# Side-chain preferences of a minibinder against high molecular weight rubredoxin

The surface covered by the starting binder on bacterial high molecular weight rubredoxin combined exposed methionine and phenylalanine side chains with several arginines and lysines, and extended onto a cysteine-bearing region near the C-terminus. The 77-residue minibinder met it mainly through its first and third helices.

Target sequence: MLDLESLFKLNYGMCIVSSKNDGRFNGCIVNTVFQLTPEPPMVAASINRNCLTHEYIASSKVFAVSILSQETPMSFIGRFGFRSGRDIKKFEHVNCKTGQTGAPIILDNTVGFIEAEVTESIDVKTHTLFIAKIVACETLNANKEPMTYAYYRDIKHGKTPKTAATYIKVKPKTETRKGIKNMKKYKCLMCGYIYDPAIGDADNGVEAGTAFEDLPDDWVCPDCGAAKDEFEPVED

Starting binder sequence: QEPILTEDERFDVVEELFDEYMAEFRAEEPDAAANPKSLEKYEEWLWRILMEVMEENPGLTKSQLVAAHRAAIAASQ

Predicted structure:
């Protein structure tokens, strides 16, 4: 019996892999991008054969990888991770550019990018492994951390679409949504940050449902670092 | 009778409600919405609930799924 949850211990990034076909662009969230060799620099991407992006890569033989920052909004990830490009324009209102491949490079929420030319492809059941030479790459935001799949999954509570190579079927979570509306919100007097018990402060180990009074004595405002005694209750 | 939603249509509901609640948050909690960290945490909380309800309810009509989302949001506030 395979313990498939052990696969969550593999490390992945969070990227948008994108390509072109007949003057149109498409892209999807891919966490299965990895470097193969340093010289020549080569990369691989595992792409679901049913995704429109797969069709574009297979036709054009080029793709771009936009490496997402840790601060990427969840709705932005959802747009590229859960939507088909067949019926909507994913790139509408998205800052992007093209380089030598012509594949769209997404500039929003991106810490670096790669442009790649496919040299081989290998069909692996539901997915194709595209093997490619890196032909351009650039760091865009040296001071920002890339988002990892573990951070997306464990800290941001992100969902993995069934089409992803890393999808693991798990029992649906039964999450208790307590009526916590009797707990007071607290406002940071220094910066205006609102501690909302309904939301918590997961980045600092504070689960939803934690009253302000129950926060560790050394808890600080996640925005400005103010101590708990710099907060006041918000009146109803 | 209303049709059972496809997976894409269920995601349409998530995005529509997300935009609605974000607009409501900005209007009703303007000080919190002006603080970047508070806005970020609200966005993450809201998206998490909407995605959880969508994932748990694959066999609903639009009206039913909207009702399930609103009930979940109300229960969490």
């Amino acid at each position: 019996m395979l313990d498939l949850e052990s696969l969550f211990k593999l490390n992945y990034g969070m990227c948008i892999v994108s390509s072109k076909n007949d003057g149109r662009f498409n892209g999807c969230i891919v966490n299965t991008v990895f470097q193969l060799t340093p010289e020549p620099p080569m990369v691989a991407a595992s792409i679901n054969r049913n995704c429109l992006t797969h069709e574009y890569i297979a036709s054009s033989k080029v793709f771009a990888v936009s490496i997402l920052s840790q601060e990427t909004p969840m709705s932005f990830i959802g747009r590229f991770g859960f939507r088909s490009g067949r019926d909507i324009k994913k790139f509408e209102h998205v800052n992007c550019k093209t380089g030598q491949t012509g594949a769209p490079i997404i500039l929003d929420n991106t810490v670096g990018f790669i442009e790649a030319e496919v040299t081989e492809s290998i069909d692996v059941k539901t997915h194709t492994l595209f093997i490619a030479k890196i032909v351009a790459c650039e760091t865009l935001n040296a001071n920002k951390e890339p988002m990892t799949y573990a951070y997306y999954r464990d800290i941001k509570h992100g969902k993995t679409p069934k089409t992803a190579a890393t999808y693991i079927k798990v029992k649906p979570k039964t999450e208790t949504r307590k009526g916590i509306k009797n707990m007071k919100k607290y406002k940071c007097l220094m910066c205006g940050y609102i501690y909302d018990p309904a939301i918590g402060d997961a980045d600092n180990g504070v689960e939803a449902g934690t009253a302000f009074e129950d926060l560790p004595d050394d808890w600080v405002c996640p925005d400005c670092g103010a101590a708990k005694d710099e907060f006041e209750p918000v009146e109803d | 009778q209303e049709p059972i939603l496809t997976e894409d249509e269920r995601f349409d509901v998530v995005e529509e409600l997300f935009d609605e609640y974000m607009a409501e948050f900005r209007a009703e909690e303007p000080d919190a919405a002006a603080n970047p960290k508070s806005l970020e945490k609200y966005e993450e909380w809201l998206w998490r609930i909407l995605m959880e309800v969508m994932e748990e309810n694959p066999g609903l009509t639009k009206s039913q799924l909207v009702a399930a989302h609103r009930a979940a949001i109300a229960a969490s506030q």

All structures and outcomes described here were computed predictions, with no laboratory measurement behind them. Each step was compared with the working design, the best variant up to that point, and only improvements were carried forward.

## Helices 1 and 2

The first step introduced Ala32Ile in helix 2, where alanine had rested against target Ile194. The mutation was likely a wash and was not kept. The binder shifted and isoleucine found no lasting partner, suggesting that the original contact mattered little.

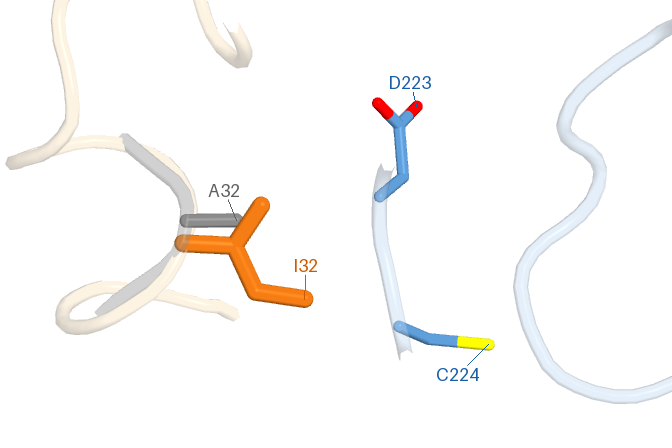
Ala32Ile near target Asp223 and Cys224, with the old binder laid onto the new pose (old side chain gray, new orange, target residues blue). Here and below, any dashes link polar atoms that lie close in one sampled model; the text goes by what most predictions agree on, which may be fewer bonds.

Asp8Ser replaced a helix 1 aspartate that lay close to the like-charged target Asp87. With serine installed, the binder was predicted to be superior, and it became the working design. Ser8 hydrogen-bonded to target Arg83 through both backbone and side chain, so the gain plausibly came from exchanging repulsion for polar contacts.

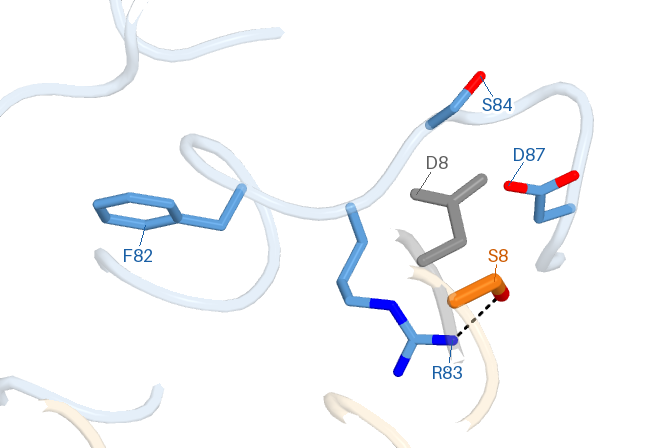
Asp8Ser with target Phe82, Arg83, Ser84 and Asp87.

Glu15Arg and Asp31Ser together altered two acidic residues: Glu15 in helix 1 had formed salt bridges with target Arg79 and Arg83, and Asp31 in helix 2 with target Lys187. For this variant, predicted binding deteriorated sharply. No reliable pose emerged. An arginine facing two target arginines would be expected to repel them, although the mutations were not tested separately.

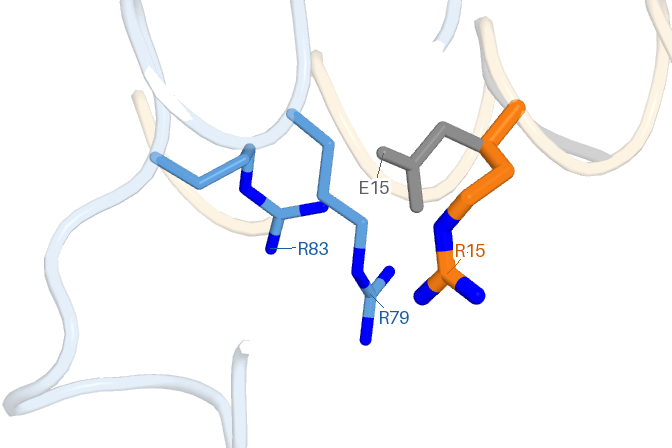
Glu15Arg with target Arg79 and Arg83, the variant laid onto the earlier design's pose.

Phe11Ile changed a helix 1 residue that lay against target Phe82 and Arg83. It was likely a setback. Isoleucine touched both partners, but binder Ser8 lost a hydrogen bond to Arg83. A smaller, branched side chain may have covered this patch less well than a flat ring.

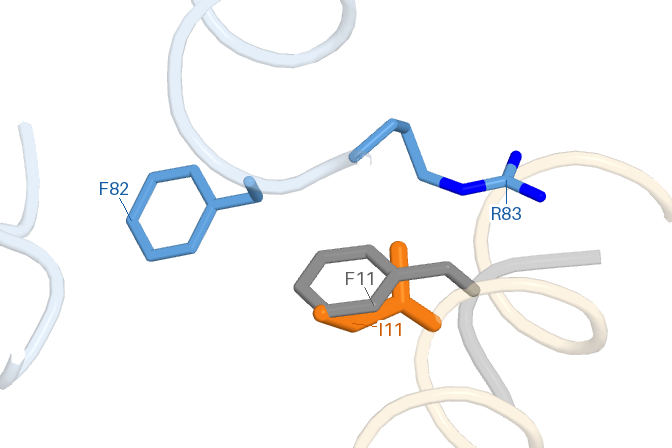
Phe11Ile with target Phe82 and Arg83.

## Helix 3 and the segment before it

Met51Ile altered the helix 3 residue that also contacted target Phe82. With this mutation, the binder was expected to prove inferior. Isoleucine lay against target Lys159 instead, perhaps because it lacked the reach and flexibility that had brought methionine to the aromatic ring.

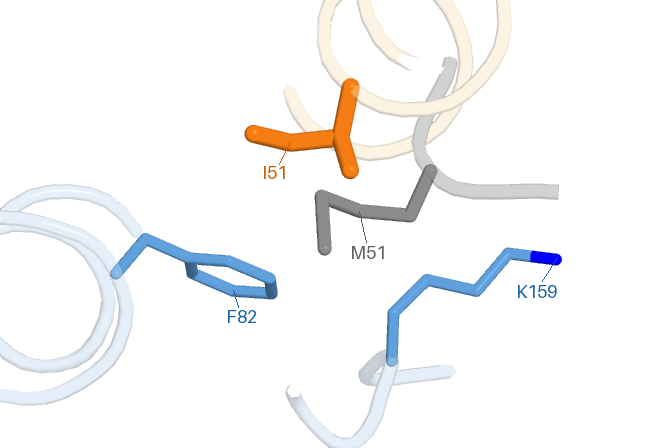
Met51Ile with target Phe82 and Lys159.

The next step paired Ala32Lys in helix 2 with Tyr42Thr in helix 3, whose original residues had touched target Ile194 and Ile199, respectively. Modelled binding weakened. The pose moved, and neither new residue held a consistent contact. Since position 32 had earlier lost its contact harmlessly, suspicion fell on removal of the tyrosine, though the added charge could also have contributed.

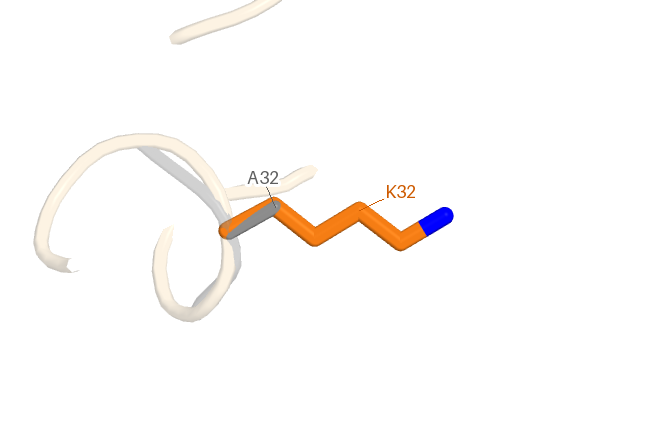
Ala32Lys, with the old binder laid onto the new pose and no target residue near enough to draw.

Glu29Ile replaced a loop glutamate that only grazed target Lys185. It likely made no real difference and was set aside. Isoleucine had no stable contact with the target, as might be expected of a peripheral position.

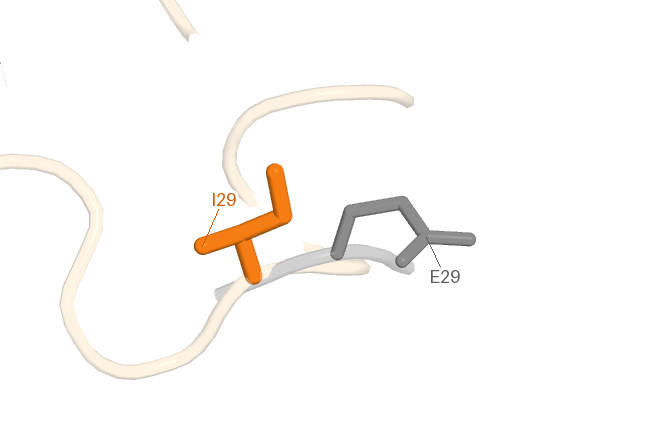
Glu29Ile, with the old binder laid onto the new pose and no target residue within drawing range.

Glu44Tyr changed a helix 3 glutamate that lay along target Lys156 and formed a salt bridge with it. With tyrosine installed, the binder was predicted to be far inferior. It could not be placed with confidence, leaving no contacts to explain the result; poor accommodation of the bulky ring was one possibility.

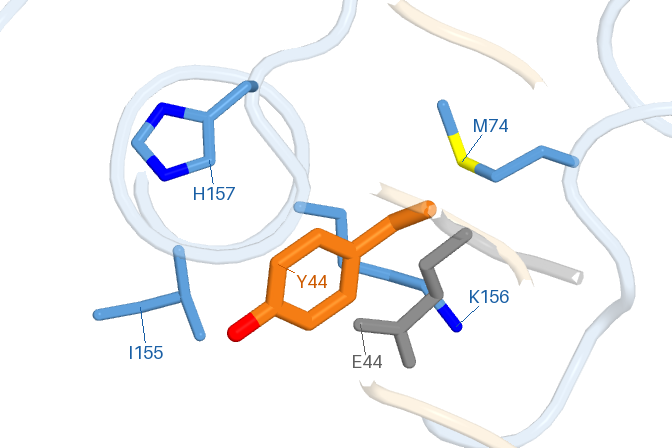
Glu44Tyr with target Met74, Ile155, Lys156 and His157.

## The target surface from Pro73 to Asp87

Phe11Gln put an amide in place of the ring that met target Phe82 and Arg83. For this variant, computed binding deteriorated. Glutamine retained both neighbours, so the contacts alone did not explain the loss. Taken with the isoleucine result, it suggested a preference for a broad aromatic face, which can pack against both phenyl and guanidinium groups.

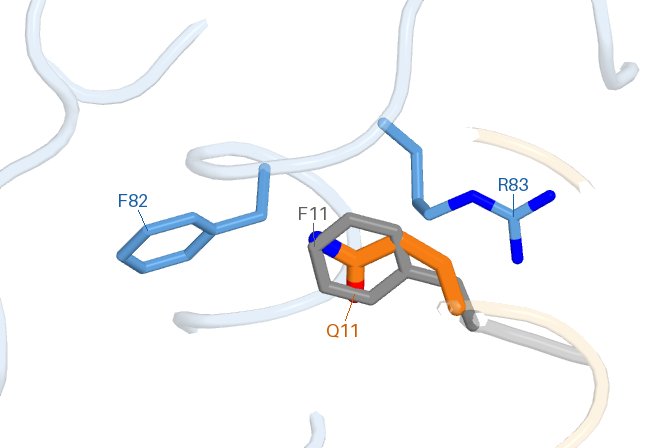
Phe11Gln with target Phe82 and Arg83.

Phe18Tyr added a hydroxyl to the helix 1 ring resting on target Ser75. It was likely an improvement and joined the working design. The pose shifted, and tyrosine preserved the packing while hydrogen-bonding to Ser75. That bond may have supplied the gain, although the repositioning could also have helped.

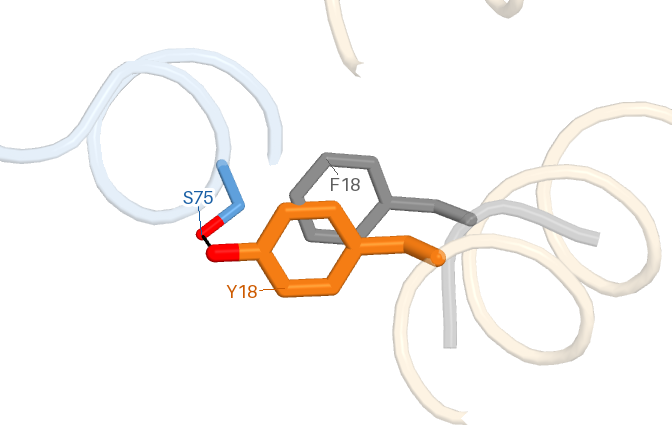
Phe18Tyr with target Ser75.

Glu43Asp shortened a helix 3 residue that touched target Pro73 and Met74 and hydrogen-bonded to the backbone of Met74 and Ser75. With aspartate in place, the binder was predicted to be superior, and the mutation was retained. Asp43 kept the packing and the Met74 bond but not the Ser75 bond. Binder Tyr18 also lost its hydrogen bond, and binder Arg48 its contact with target His157. These losses did not account for a gain, though a shorter side chain may have cost less to immobilize.

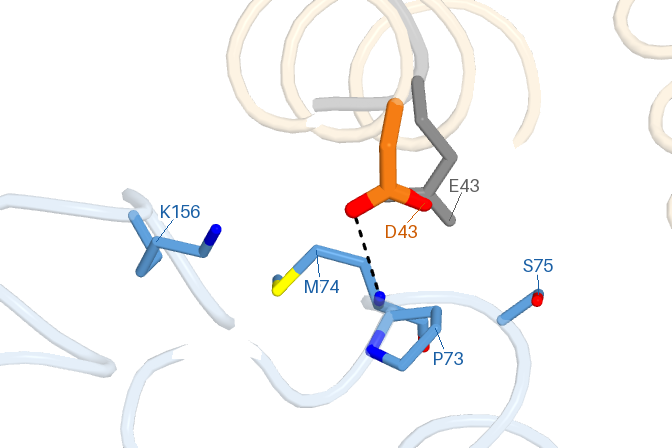
Glu43Asp with target Pro73, Met74, Ser75 and Lys156.

Tyr18Leu and Trp47Met replaced two aromatic residues: Tyr18 had contacted target Ser75, while Trp47 in helix 3 had spanned target Met74, Ser75 and Gly78. Predicted binding declined. Leu18 still touched Ser75, but Met47 reached only Met74 and Ser75, and the binder moved, rearranging other contacts. Glycine leaves room on a helix surface that tryptophan may have filled better, but neither mutation was isolated.

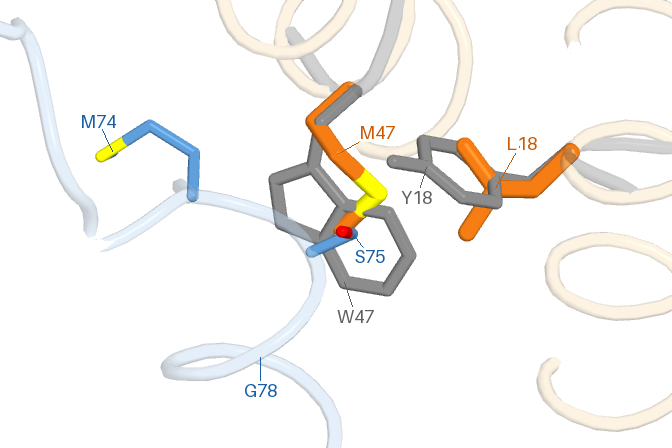
Trp47Met and Tyr18Leu with target Met74, Ser75 and Gly78, the old binder laid onto the new pose.

Ser8Tyr enlarged the residue that hydrogen-bonded to target Arg83 and by then also touched target Asp87. It was likely a major setback. Tyrosine kept the Asp87 contact but lost both bonds, and the pose shifted, with binder Arg48 now engaging target His157. Position 8 thus appeared to suit a small, uncharged polar residue.

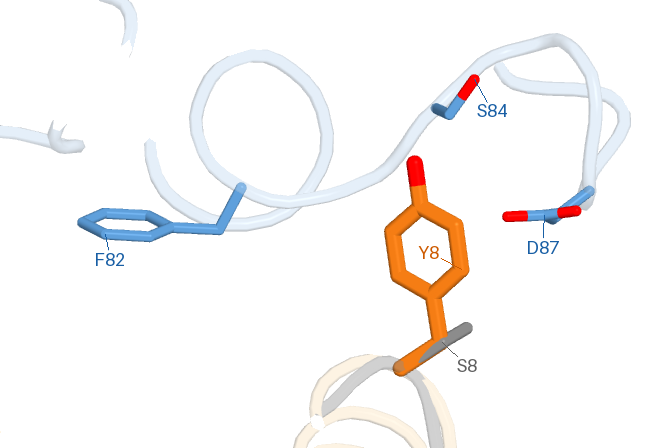
Ser8Tyr with target Phe82, Ser84 and Asp87, the old binder laid onto the new pose.

## The surfaces around target Lys156 and Phe82

Glu44Gln neutralized a glutamate that still lay against target Lys156 but no longer formed a salt bridge with it. With glutamine installed, the binder was expected to prove superior, and it became the working design. Gln44 contacted both Lys156 and His157, while binder Glu40 gained packing against target Tyr151. The charge was apparently dispensable, and the added packing may have helped.

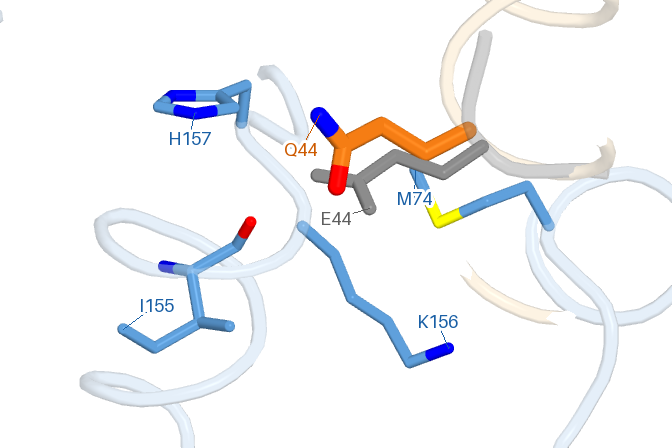
Glu44Gln with target Met74, Ile155, Lys156 and His157.

Phe11Leu was combined with Glu40Pro. Phe11 had contacted target Phe82 and Arg83, while Glu40 in helix 3 had packed against and hydrogen-bonded to target Tyr151 and formed a salt bridge with Lys156. For this variant, modelled binding deteriorated greatly. In the altered pose, leucine retained only Arg83 and proline merely brushed Lys156. Either loss could have mattered, as could proline's tendency to disturb helices.

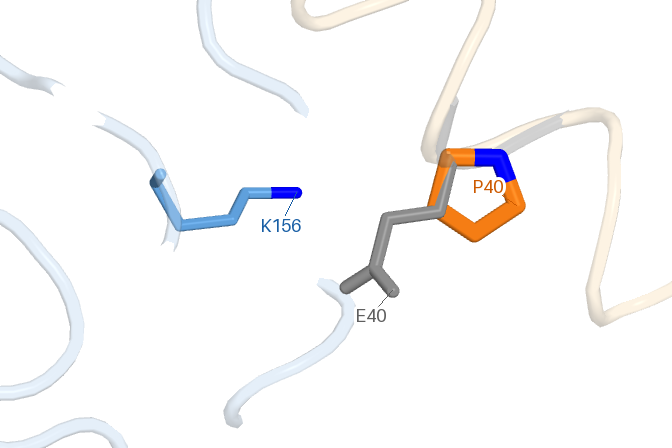
Glu40Pro with target Lys156, the old binder laid onto the new pose.

Phe11Trp and Gln44Val changed, respectively, the ring against target Phe82 and Arg83 and the amide against target Lys156 and His157. The pair was likely an improvement and was kept. Tryptophan held both its partners, whereas valine touched only Lys156. A benefit from the larger ring would agree with the earlier results at position 11, but credit could not be assigned to either mutation alone.

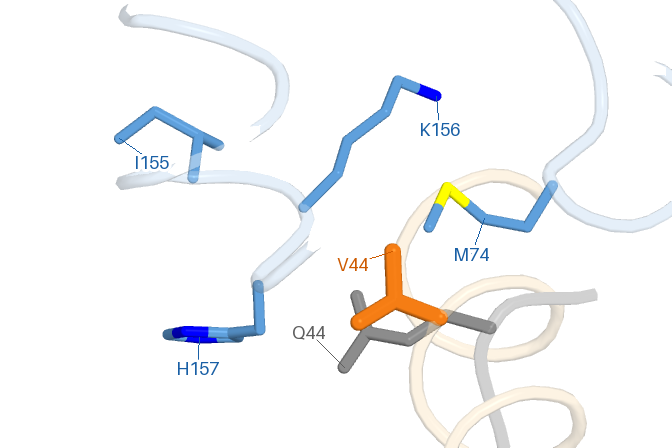
Gln44Val with target Met74, Ile155, Lys156 and His157.

## The interface as a whole

The best design carried Asp8Ser, Phe11Trp, Phe18Tyr, Glu43Asp and Glu44Val. It was predicted to be far better than the start, and its interface was modelled with confidence.

Final binder sequence: QEPILTESERWDVVEELYDEYMAEFRAEEPDAAANPKSLEKYDVWLWRILMEVMEENPGLTKSQLVAAHRAAIAASQ

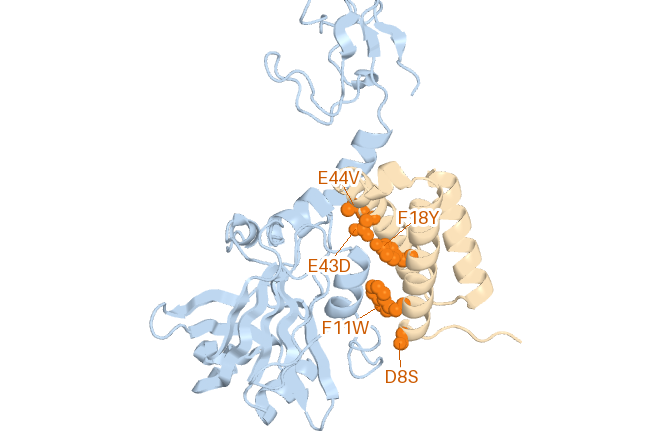
The whole final complex, with the target pale blue, the binder pale orange and side chains that differ from the start as orange spheres.

The predictions favored an interface carried by helices 1 and 3, without the initial contacts to the target's C-terminal region. On helix 1, they favored a small, neutral hydrogen-bonding residue at position 8, a large aromatic at 11 against target Phe82 and Arg83, and tyrosine at 18 beside target Ser75. Acidic residues remained at 12 and 15, facing the target's arginines.

On helix 3, the favored design placed aspartate at 43 against the backbone of target Met74, a modestly sized neutral residue at 44, and tryptophan at 47 over target Gly78. Glutamates at 40 and 55 paired with target Lys156 and Lys159. Methionine was preferred to isoleucine at 51, although it was not among the final contacts. The predictions argued against tyrosine at 8 or 44 and non-aromatic residues at 11 and, less certainly because these mutations came in pairs, against a positive charge at 15, proline at 40, and removal of the rings at 18, 42 and 47.